# Shaping a minibinder against an acetyltransferase

The target is an acetyltransferase, or possibly one domain of it. The site combines helices bearing aromatic and acidic side chains with neighboring loops and a stretch of strand.

Target sequence: MTPQECWNEYKAINPEIGDEIDAWAFGVAPDLLAELVVQGVKTATASAYDEYVHYEEELPKVGDLDVVLDGQGQAVAIIETTKVTVLPFRDVSADHAYKEGEGDRSLAYWCQVHEELFTKWLAEIGLSFSPASKVVLEEFQVVYKSVKD

The binder is an 83-residue helical miniprotein, starting as: HMTPAEKAQDAINEAIIAWYRRRFSKRLVNILKYVFRLRFKLSRAQGDEELRAELREKLAAAEALFEKLLKRNIAEKEAAAQQ

Predicted complex (target, then binder):
């Protein structure tokens, strides 16, 4: 199913959505992460706030719709952002780490992986990362599946 | 408020963004969008040499980072495929 076909099917049951389609695949293990989203195991993600500022990108907003693609560019689901939280890295909760659905879903695992990742990402644009650095947390829900159970 | 030439370039850029979006991370795509945004600002900054110099420096840095991350992402995909 193409992103356009998936969007059109969802628009038939939710005619209030627009014509602009944000469709994307996860950059690493796109088939695995797309499957975790479809199964409801992955309901959150995180990014570095300072990258939004650096690239002059708008923060995600509650109600944003995205078409999740698999590794072959096929639509698997549409997700809706349900919560956006900006807070220091040190304040990220075990609940958020569990919702990210990665590894053993523990806060300790999440912190280790994301401290390394954000340190590297910010260093690439000449910035440092610390426990006080802001992160952008997004929670989302699947509102349409193009792959049936 | 774009001219026809700017609209044509924007349509090309959107097609390129869509191609990368389906294949690579949101982060890589955001860097690409920033590159296109800088190119647009530079095209509109004629006659302002200080601004043009600043934009060229930012653009060169953003293009270099995009290329570095793209190469790394490709190498990671090749390594994973050999597991």
């Amino acid at each position: 199913m193409t992103p356009q076909e998936c969007w059109n099917e969802y628009k038939a049951i939710n005619p209030e959505i627009g014509d602009e389609i944000d469709a994307w695949a996860f950059g690493v293990a796109p088939d695995l992460l797309a499957e975790l989203v479809v199964q409801g195991v992955k309901t959150a993600t995180a990014s570095a706030y300072d990258e939004y500022v650096h690239y002059e990108e708008e923060l995600p907003k509650v109600g944003d719709l995205d078409v999740v693609l698999d590794g072959q560019g096929q639509a698997v689901a549409i997700i809706e952002t349900t919560k956006v939280t900006v807070l220091p890295f040190r304040d990220v909760s075990a609940d958020h780490a569990y919702k990210e659905g990665e590894g053993d879903r523990s806060l300790a695992y999440w912190c280790q992986v994301h401290e390394e990742l954000f340190t590297k990402w910010l260093a690439e644009i000449g910035l440092s990362f610390s426990p006080a650095s802001k992160v952008v947390l997004e929670e989302f829900q699947v509102v349409y599946k193009s792959v049936k159970d | 408020h774009m001219t026809p030439a700017e609209k044509a370039q924007d349509a090309i850029n959107e097609a390129i963004i869509a191609w990368y979006r389906r294949r690579f991370s949101k982060r890589l795509v955001n860097i690409l969008k920033y590159v296109f945004r800088l190119r647009f600002k530079l095209s509109r900054a004629q006659g302002d040499e200080e601004l043009r110099a600043e934009l060229r420096e930012k653009l060169a840095a953003a293009e270099a980072l995009f290329e570095k991350l793209l190469k790394r992402n490709i190498a990671e995909k090749e390594a994973a495929a050999q597991q």

Every structure and binding outcome here is a computational prediction, not a measured result. Each candidate is built on the best design so far and compared with it, and its replacements carry forward only if it does better.

## Helix 2 and the acidic loop

The first candidate changes the binder's Arg37 to Asn in helix 2 and Lys77 to His in helix 3, and is expected to weaken binding. Arg37 forms a hydrogen bond with the backbone of target Tyr55 and a salt bridge with target Glu57, while Lys77 has no steady contact. Asparagine may be too short to stand in, but the model cannot place this variant reliably.

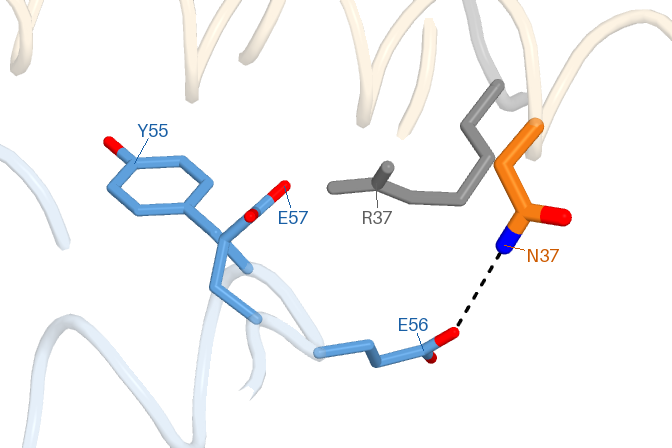
Binder Arg37 to Asn, with the old side chain in gray, the new one in orange, and target Tyr55, Glu56 and Glu57 in blue. Throughout, dashed lines are the polar contacts of just the one model drawn; some don't hold up in repeat predictions, and the text doesn't count them.

With Lys41 to Glu in helix 2 and Arg72 to Leu in helix 3, the binder's predicted affinity falls sharply. Lys41 and Arg72 form salt bridges with target Glu56 and Glu124, respectively. No dependable structure emerges, but both replacements remove a positive charge, and Glu41 may repel the acidic loop.

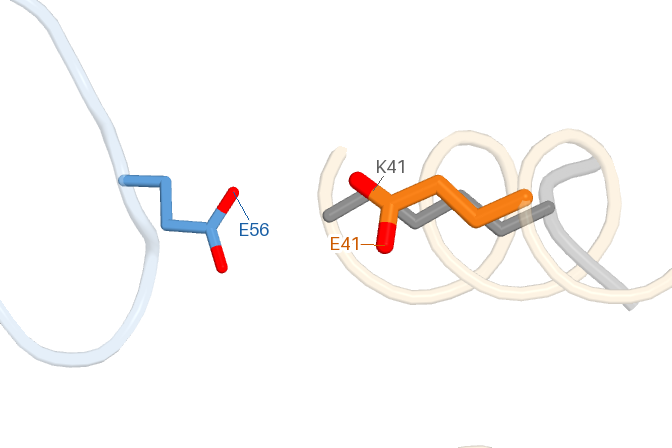
Binder Lys41 to Glu beside target Glu56.

The complex formed by the binder bearing Asn30 to Arg, in helix 2, is predicted to be much tighter. Asparagine only rests against target Glu57. The longer, positive arginine forms salt bridges with target Glu51 and Glu57 and lies against Tyr55, apparently outweighing the bridges to Glu57 that binder Lys33 and Arg37 lose. Arg30 carries forward.

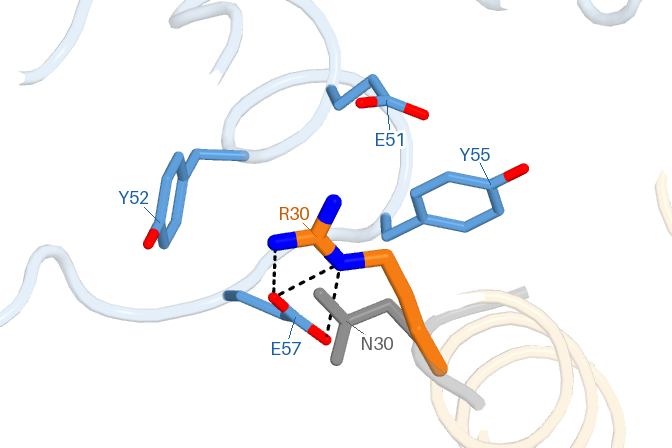
Binder Asn30 to Arg among target Glu51, Tyr52, Tyr55 and Glu57.

## Around the target's aromatic side chains

Changing Arg22 to Leu in helix 1 and Arg27 to Phe in helix 2 is predicted to make for a much worse binder. Leu22 keeps target Pro3 but loses Thr2. Phe27 still leans on target Trp121, but gives up arginine's hydrogen bond to that residue's backbone and its salt bridges to target Glu51 and Glu124.

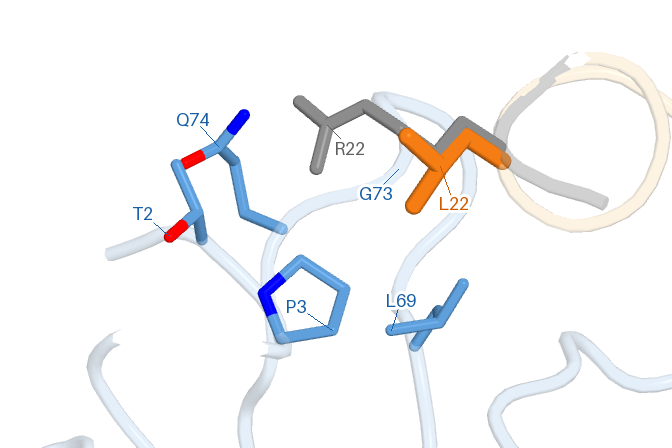
Binder Arg22 to Leu with target Thr2, Pro3, Leu69, Gly73 and Gln74.

The variant with Arg27 to Trp and Arg30 to Tyr is predicted to bind less favorably than the best design so far. Trp27 lies against target Ser47, Glu51, Tyr52 and Tyr55, and Tyr30 against target Tyr55 and Glu57. The binder shifts, and its Arg21 pairs with target Glu20 and Asp22. These contacts seem not to repay the salt bridges lost at both replaced positions.

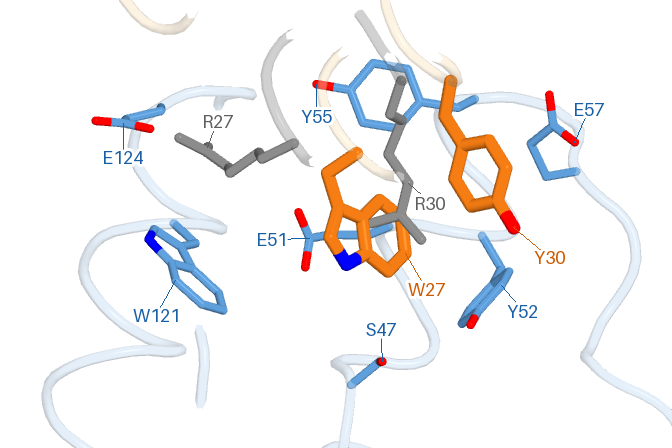
Binder Arg27 to Trp and Arg30 to Tyr, with target residues including Glu51, Tyr55, Glu57 and Trp121.

Arg30 to Met alone is expected to leave binding about as it is. Methionine forms no salt bridges, but stretches along target Glu51, Tyr52, Tyr55 and Glu57, while binder Arg21 gains a bridge to target Asp22. Reach and packing may therefore serve position 30 as well as charge does.

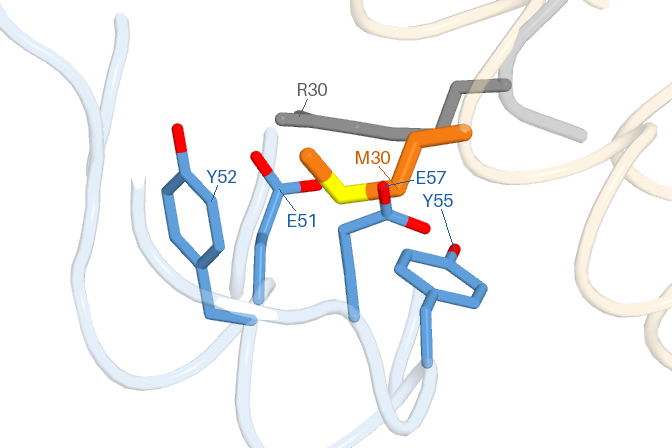
Binder Arg30 to Met among target Glu51, Tyr52, Tyr55 and Glu57.

With Leu65 to Tyr and Arg72 to Asn introduced in helix 3, computed affinity falls. Leu65 only grazes the target, whereas Tyr65 meets target Ile125 and hydrogen-bonds to Glu124. However, Asn72 loses the salt bridge to that glutamate, and binder Arg27 loses its bond to the backbone of target Trp121. The bulky ring may unsettle its surroundings.

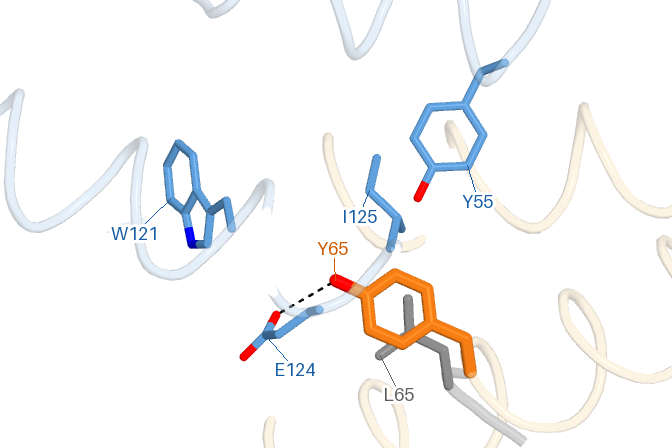
Binder Leu65 to Tyr near target Tyr55, Trp121, Glu124 and Ile125.

The binder bearing Arg27 to Lys and Leu65 to Ile forms a complex predicted to be far looser. Lys27 keeps target Glu51 and rests on Trp121, but loses the backbone hydrogen bond and the bridge to Glu124. Ile65 skims the target much as leucine does. Charge alone may not replace arginine's broad bonding group, though isoleucine could also strain the helix.

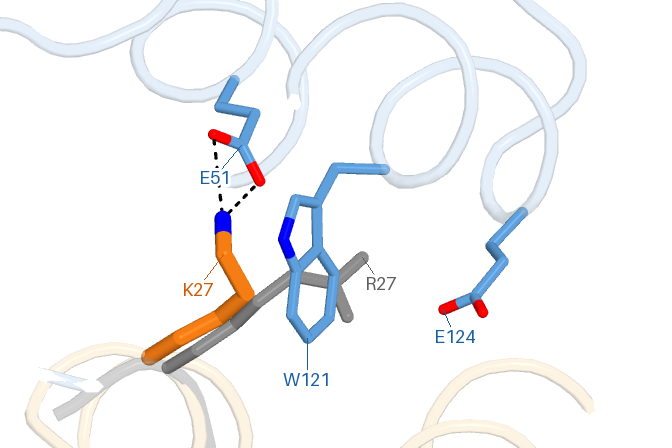
Binder Arg27 to Lys with target Glu51, Trp121 and Glu124.

## The turn between helices 1 and 2

On its own, Arg22 to Leu is expected to make for an essentially unchanged binder. Contact with target Thr2 again disappears while Pro3 stays. This points to Phe27 as the main cost in the earlier candidate carrying both.

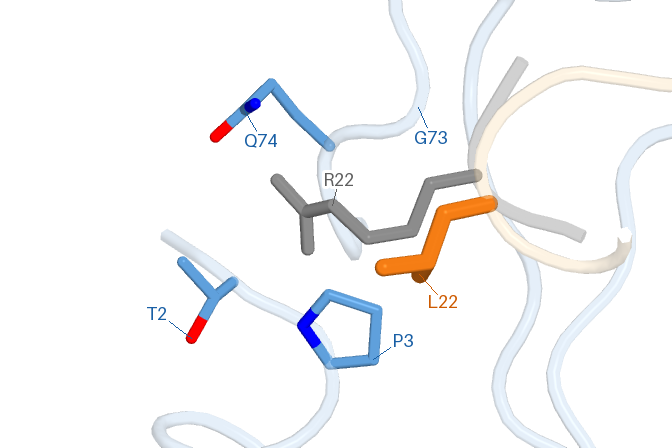
Binder Arg22 to Leu near target Thr2, Pro3, Gly73 and Gln74.

The variant with Arg21 to Gln in helix 1 and Arg27 to His is predicted to bind more favorably. Gln21 keeps a hydrogen bond to the backbone of target Ala23. His27 stays against target Trp121 and trades arginine's salt bridges for a hydrogen bond to Glu124. Binder Lys26 also gains a backbone-to-backbone bond with target Ala25, perhaps because smaller side chains let the turn settle closer. Both replacements carry forward, and neither can take the credit alone.

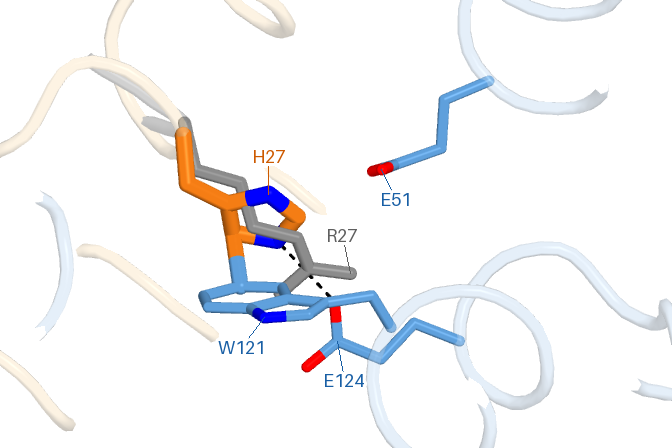
Binder Arg27 to His with target Glu51, Trp121 and Glu124.

## The face shared by helices 2 and 3

Ile31 to Phe in helix 2, together with Leu65 to Ala, is expected to weaken binding greatly. Phe31 keeps target Tyr55 and adds Ile125. Ala65 loses the packing that Leu65 now makes against target Glu124, and binder Arg30 no longer lies against target Glu57. Crowding by the ring or a gap left by alanine could be responsible.

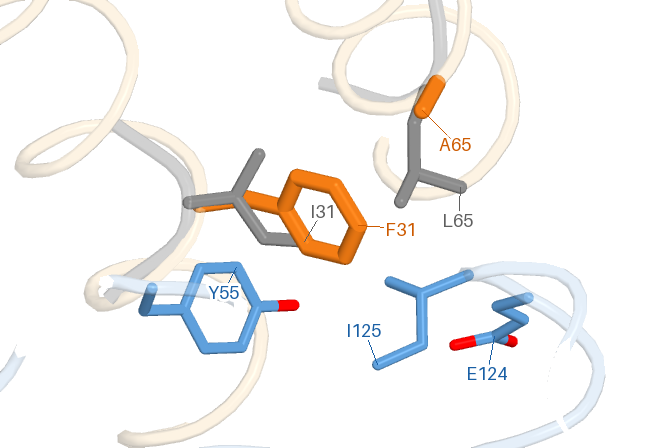
Binder Ile31 to Phe and Leu65 to Ala with target Tyr55, Glu124 and Ile125.

With the binder's Leu69 changed to Val in helix 3, predicted affinity holds roughly steady. Leucine sits against target Glu124 and the shorter valine only brushes it, so this contact appears to matter little.

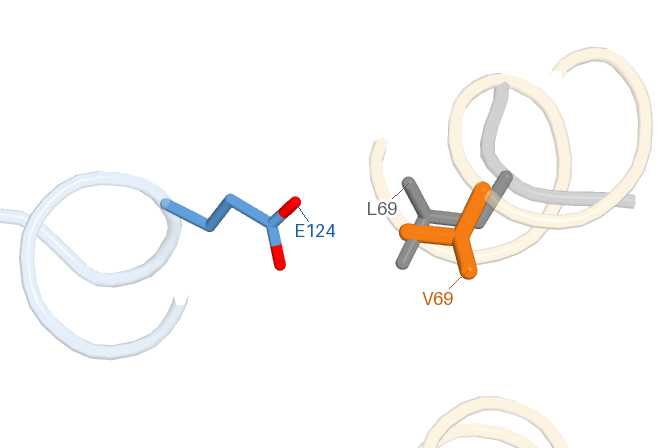
Binder Leu69 to Val beside target Glu124.

The complex with Lys33 to Ala in helix 2 and Leu65 to Thr is modelled as much looser. Ala33 loses a faint contact with target Asp22, and Thr65 hardly reaches target Glu124. These small changes do not readily explain the drop, though threonine may support the helix less well than leucine.

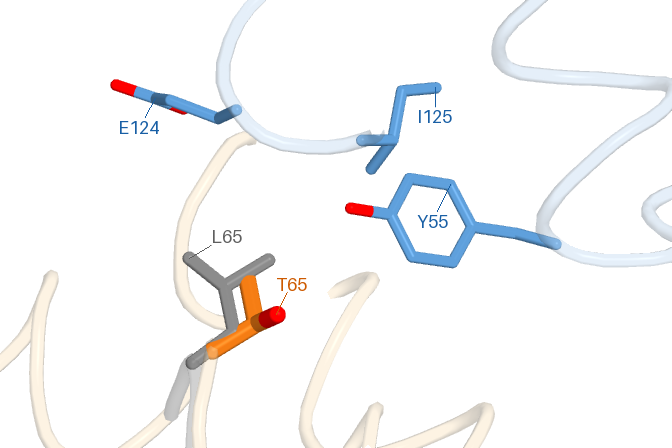
Binder Leu65 to Thr near target Tyr55, Glu124 and Ile125.

## Along the length of helix 2

Lys26 to Ile with Arg37 to His is predicted to make for a far worse binder. Lys26 rests on target Trp24 and bonds to Ala25 through its backbone, while Arg37 bonds to the backbone of target Tyr55. Either attachment could suffer, but the variant's placement is too uncertain to tell.

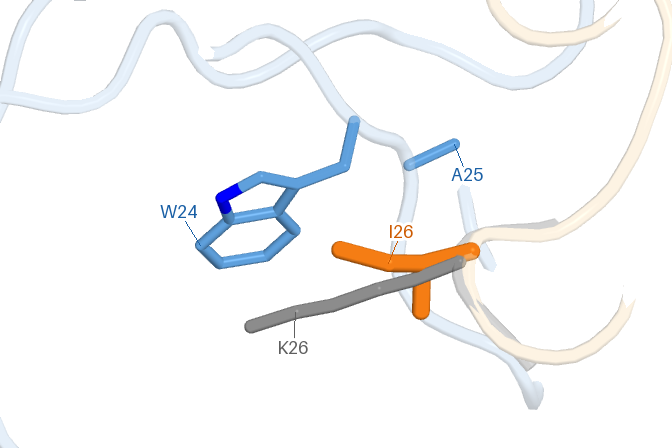
Binder Lys26 to Ile, laid onto the earlier design's pose, with target Trp24 and Ala25.

The variant with Arg37 to Lys and Arg72 to Glu is computed to bind more favorably than the best design so far. Lys37 hydrogen-bonds to the backbone of target Glu56 as well as Tyr55. Glu72 has no steady contact, giving up the bridge to target Glu124 but also ending a close approach to the positive target Lys120. Better loop bonding, less repulsion or both may explain the gain, and both replacements carry forward.

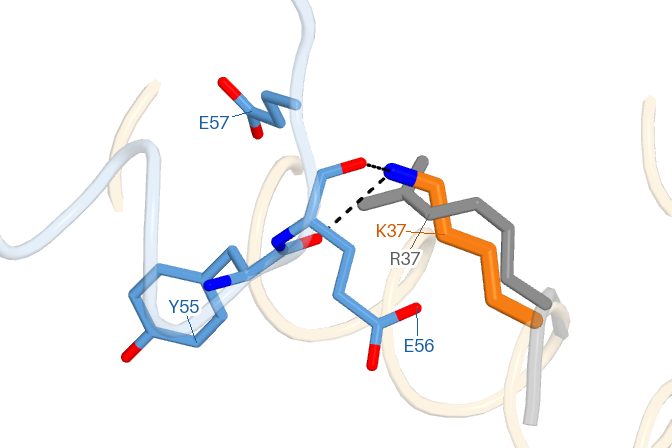
Binder Arg37 to Lys with target Tyr55, Glu56 and Glu57.

Lys41 to His is expected to leave binding much the same. The salt bridge to target Glu56 becomes a hydrogen bond, suggesting that a polar partner is enough here. Lys41 stays.

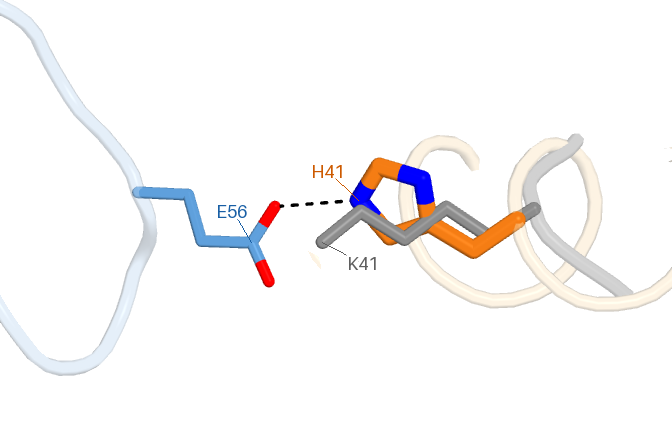
Binder Lys41 to His beside target Glu56.

With Tyr34 to Phe, computed affinity holds about level. Both rings lie against target His54, Tyr55 and Glu56, so the hydroxyl seems dispensable. Tyr34 stays.

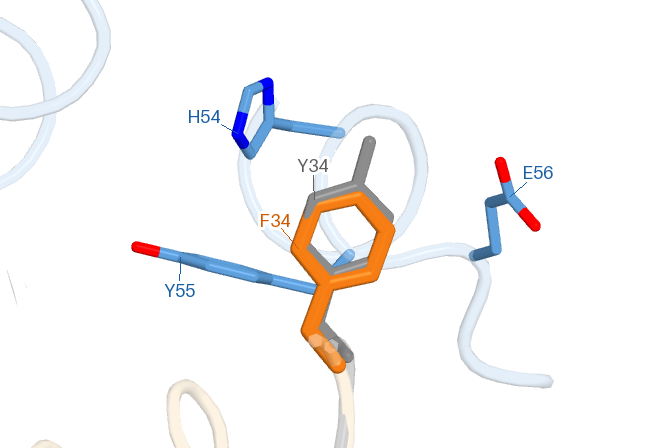
Binder Tyr34 to Phe with target His54, Tyr55 and Glu56.

The binder bearing Arg30 to Lys and Leu69 to Arg is predicted to form a looser complex. Lys30 keeps target Tyr55 and Glu57 but loses Glu51. Arg69 forms a salt bridge with target Glu124 yet approaches the like-charged Lys120, and binder His27 switches its hydrogen bond from target Glu124 to Glu51. Either replacement could bear the cost.

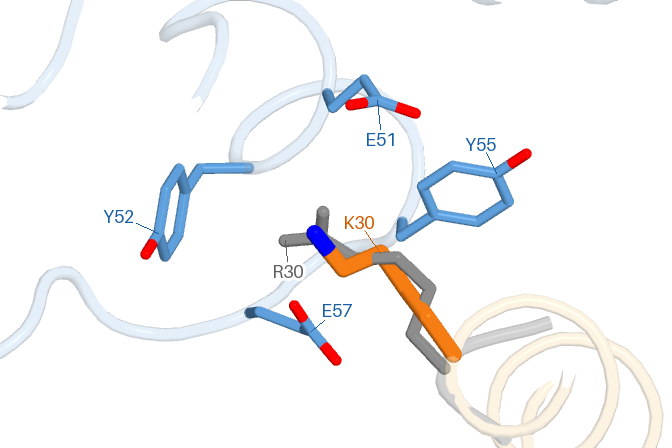
Binder Arg30 to Lys among target Glu51, Tyr52, Tyr55 and Glu57.

## The whole interface

The best design overall combines Arg21 to Gln, Arg27 to His, Asn30 to Arg, Arg37 to Lys and Arg72 to Glu. It is predicted to bind far better than the start, with a confidently modelled interface.

Final sequence: HMTPAEKAQDAINEAIIAWYQRRFSKHLVRILKYVFKLRFKLSRAQGDEELRAELREKLAAAEALFEKLLKENIAEKEAAAQQ

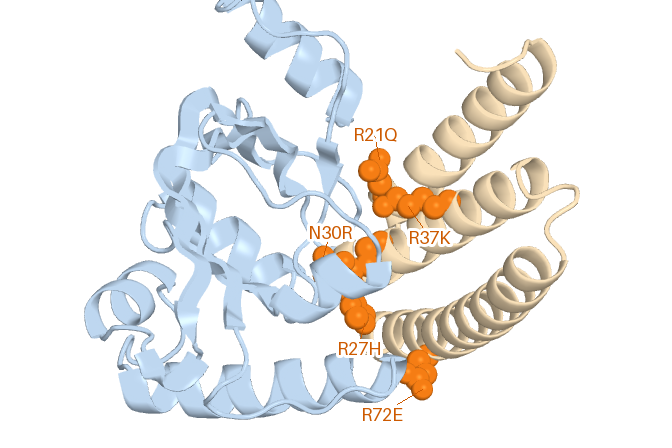
The final complex, with the target in pale blue, the binder in pale orange and the side chains that differ from the start as orange spheres.

The predictions favor an interface carried by binder helix 2. The clearest preference is at position 30, for a long side chain, arginine or methionine, that spans target Glu51, Tyr55 and Glu57. Position 27 does best with histidine or arginine, which rest on target Trp121 while bonding to Glu124. Along the target's Tyr55 and Glu56, the favored designs offer an aromatic ring at 34, lysine or arginine at 37, and lysine or histidine at 41. Binder Gln21 and Lys26 add hydrogen bonds to the target's backbone.

The cautions come from paired replacements and are less certain. The predictions favor keeping binder Lys26, Ile31 and especially Leu65, since every candidate that replaces that leucine fares worse. They also lean against phenylalanine, tryptophan or lysine at 27, tyrosine or lysine at 30, asparagine or histidine at 37, and a negative charge at 41 facing the acidic loop.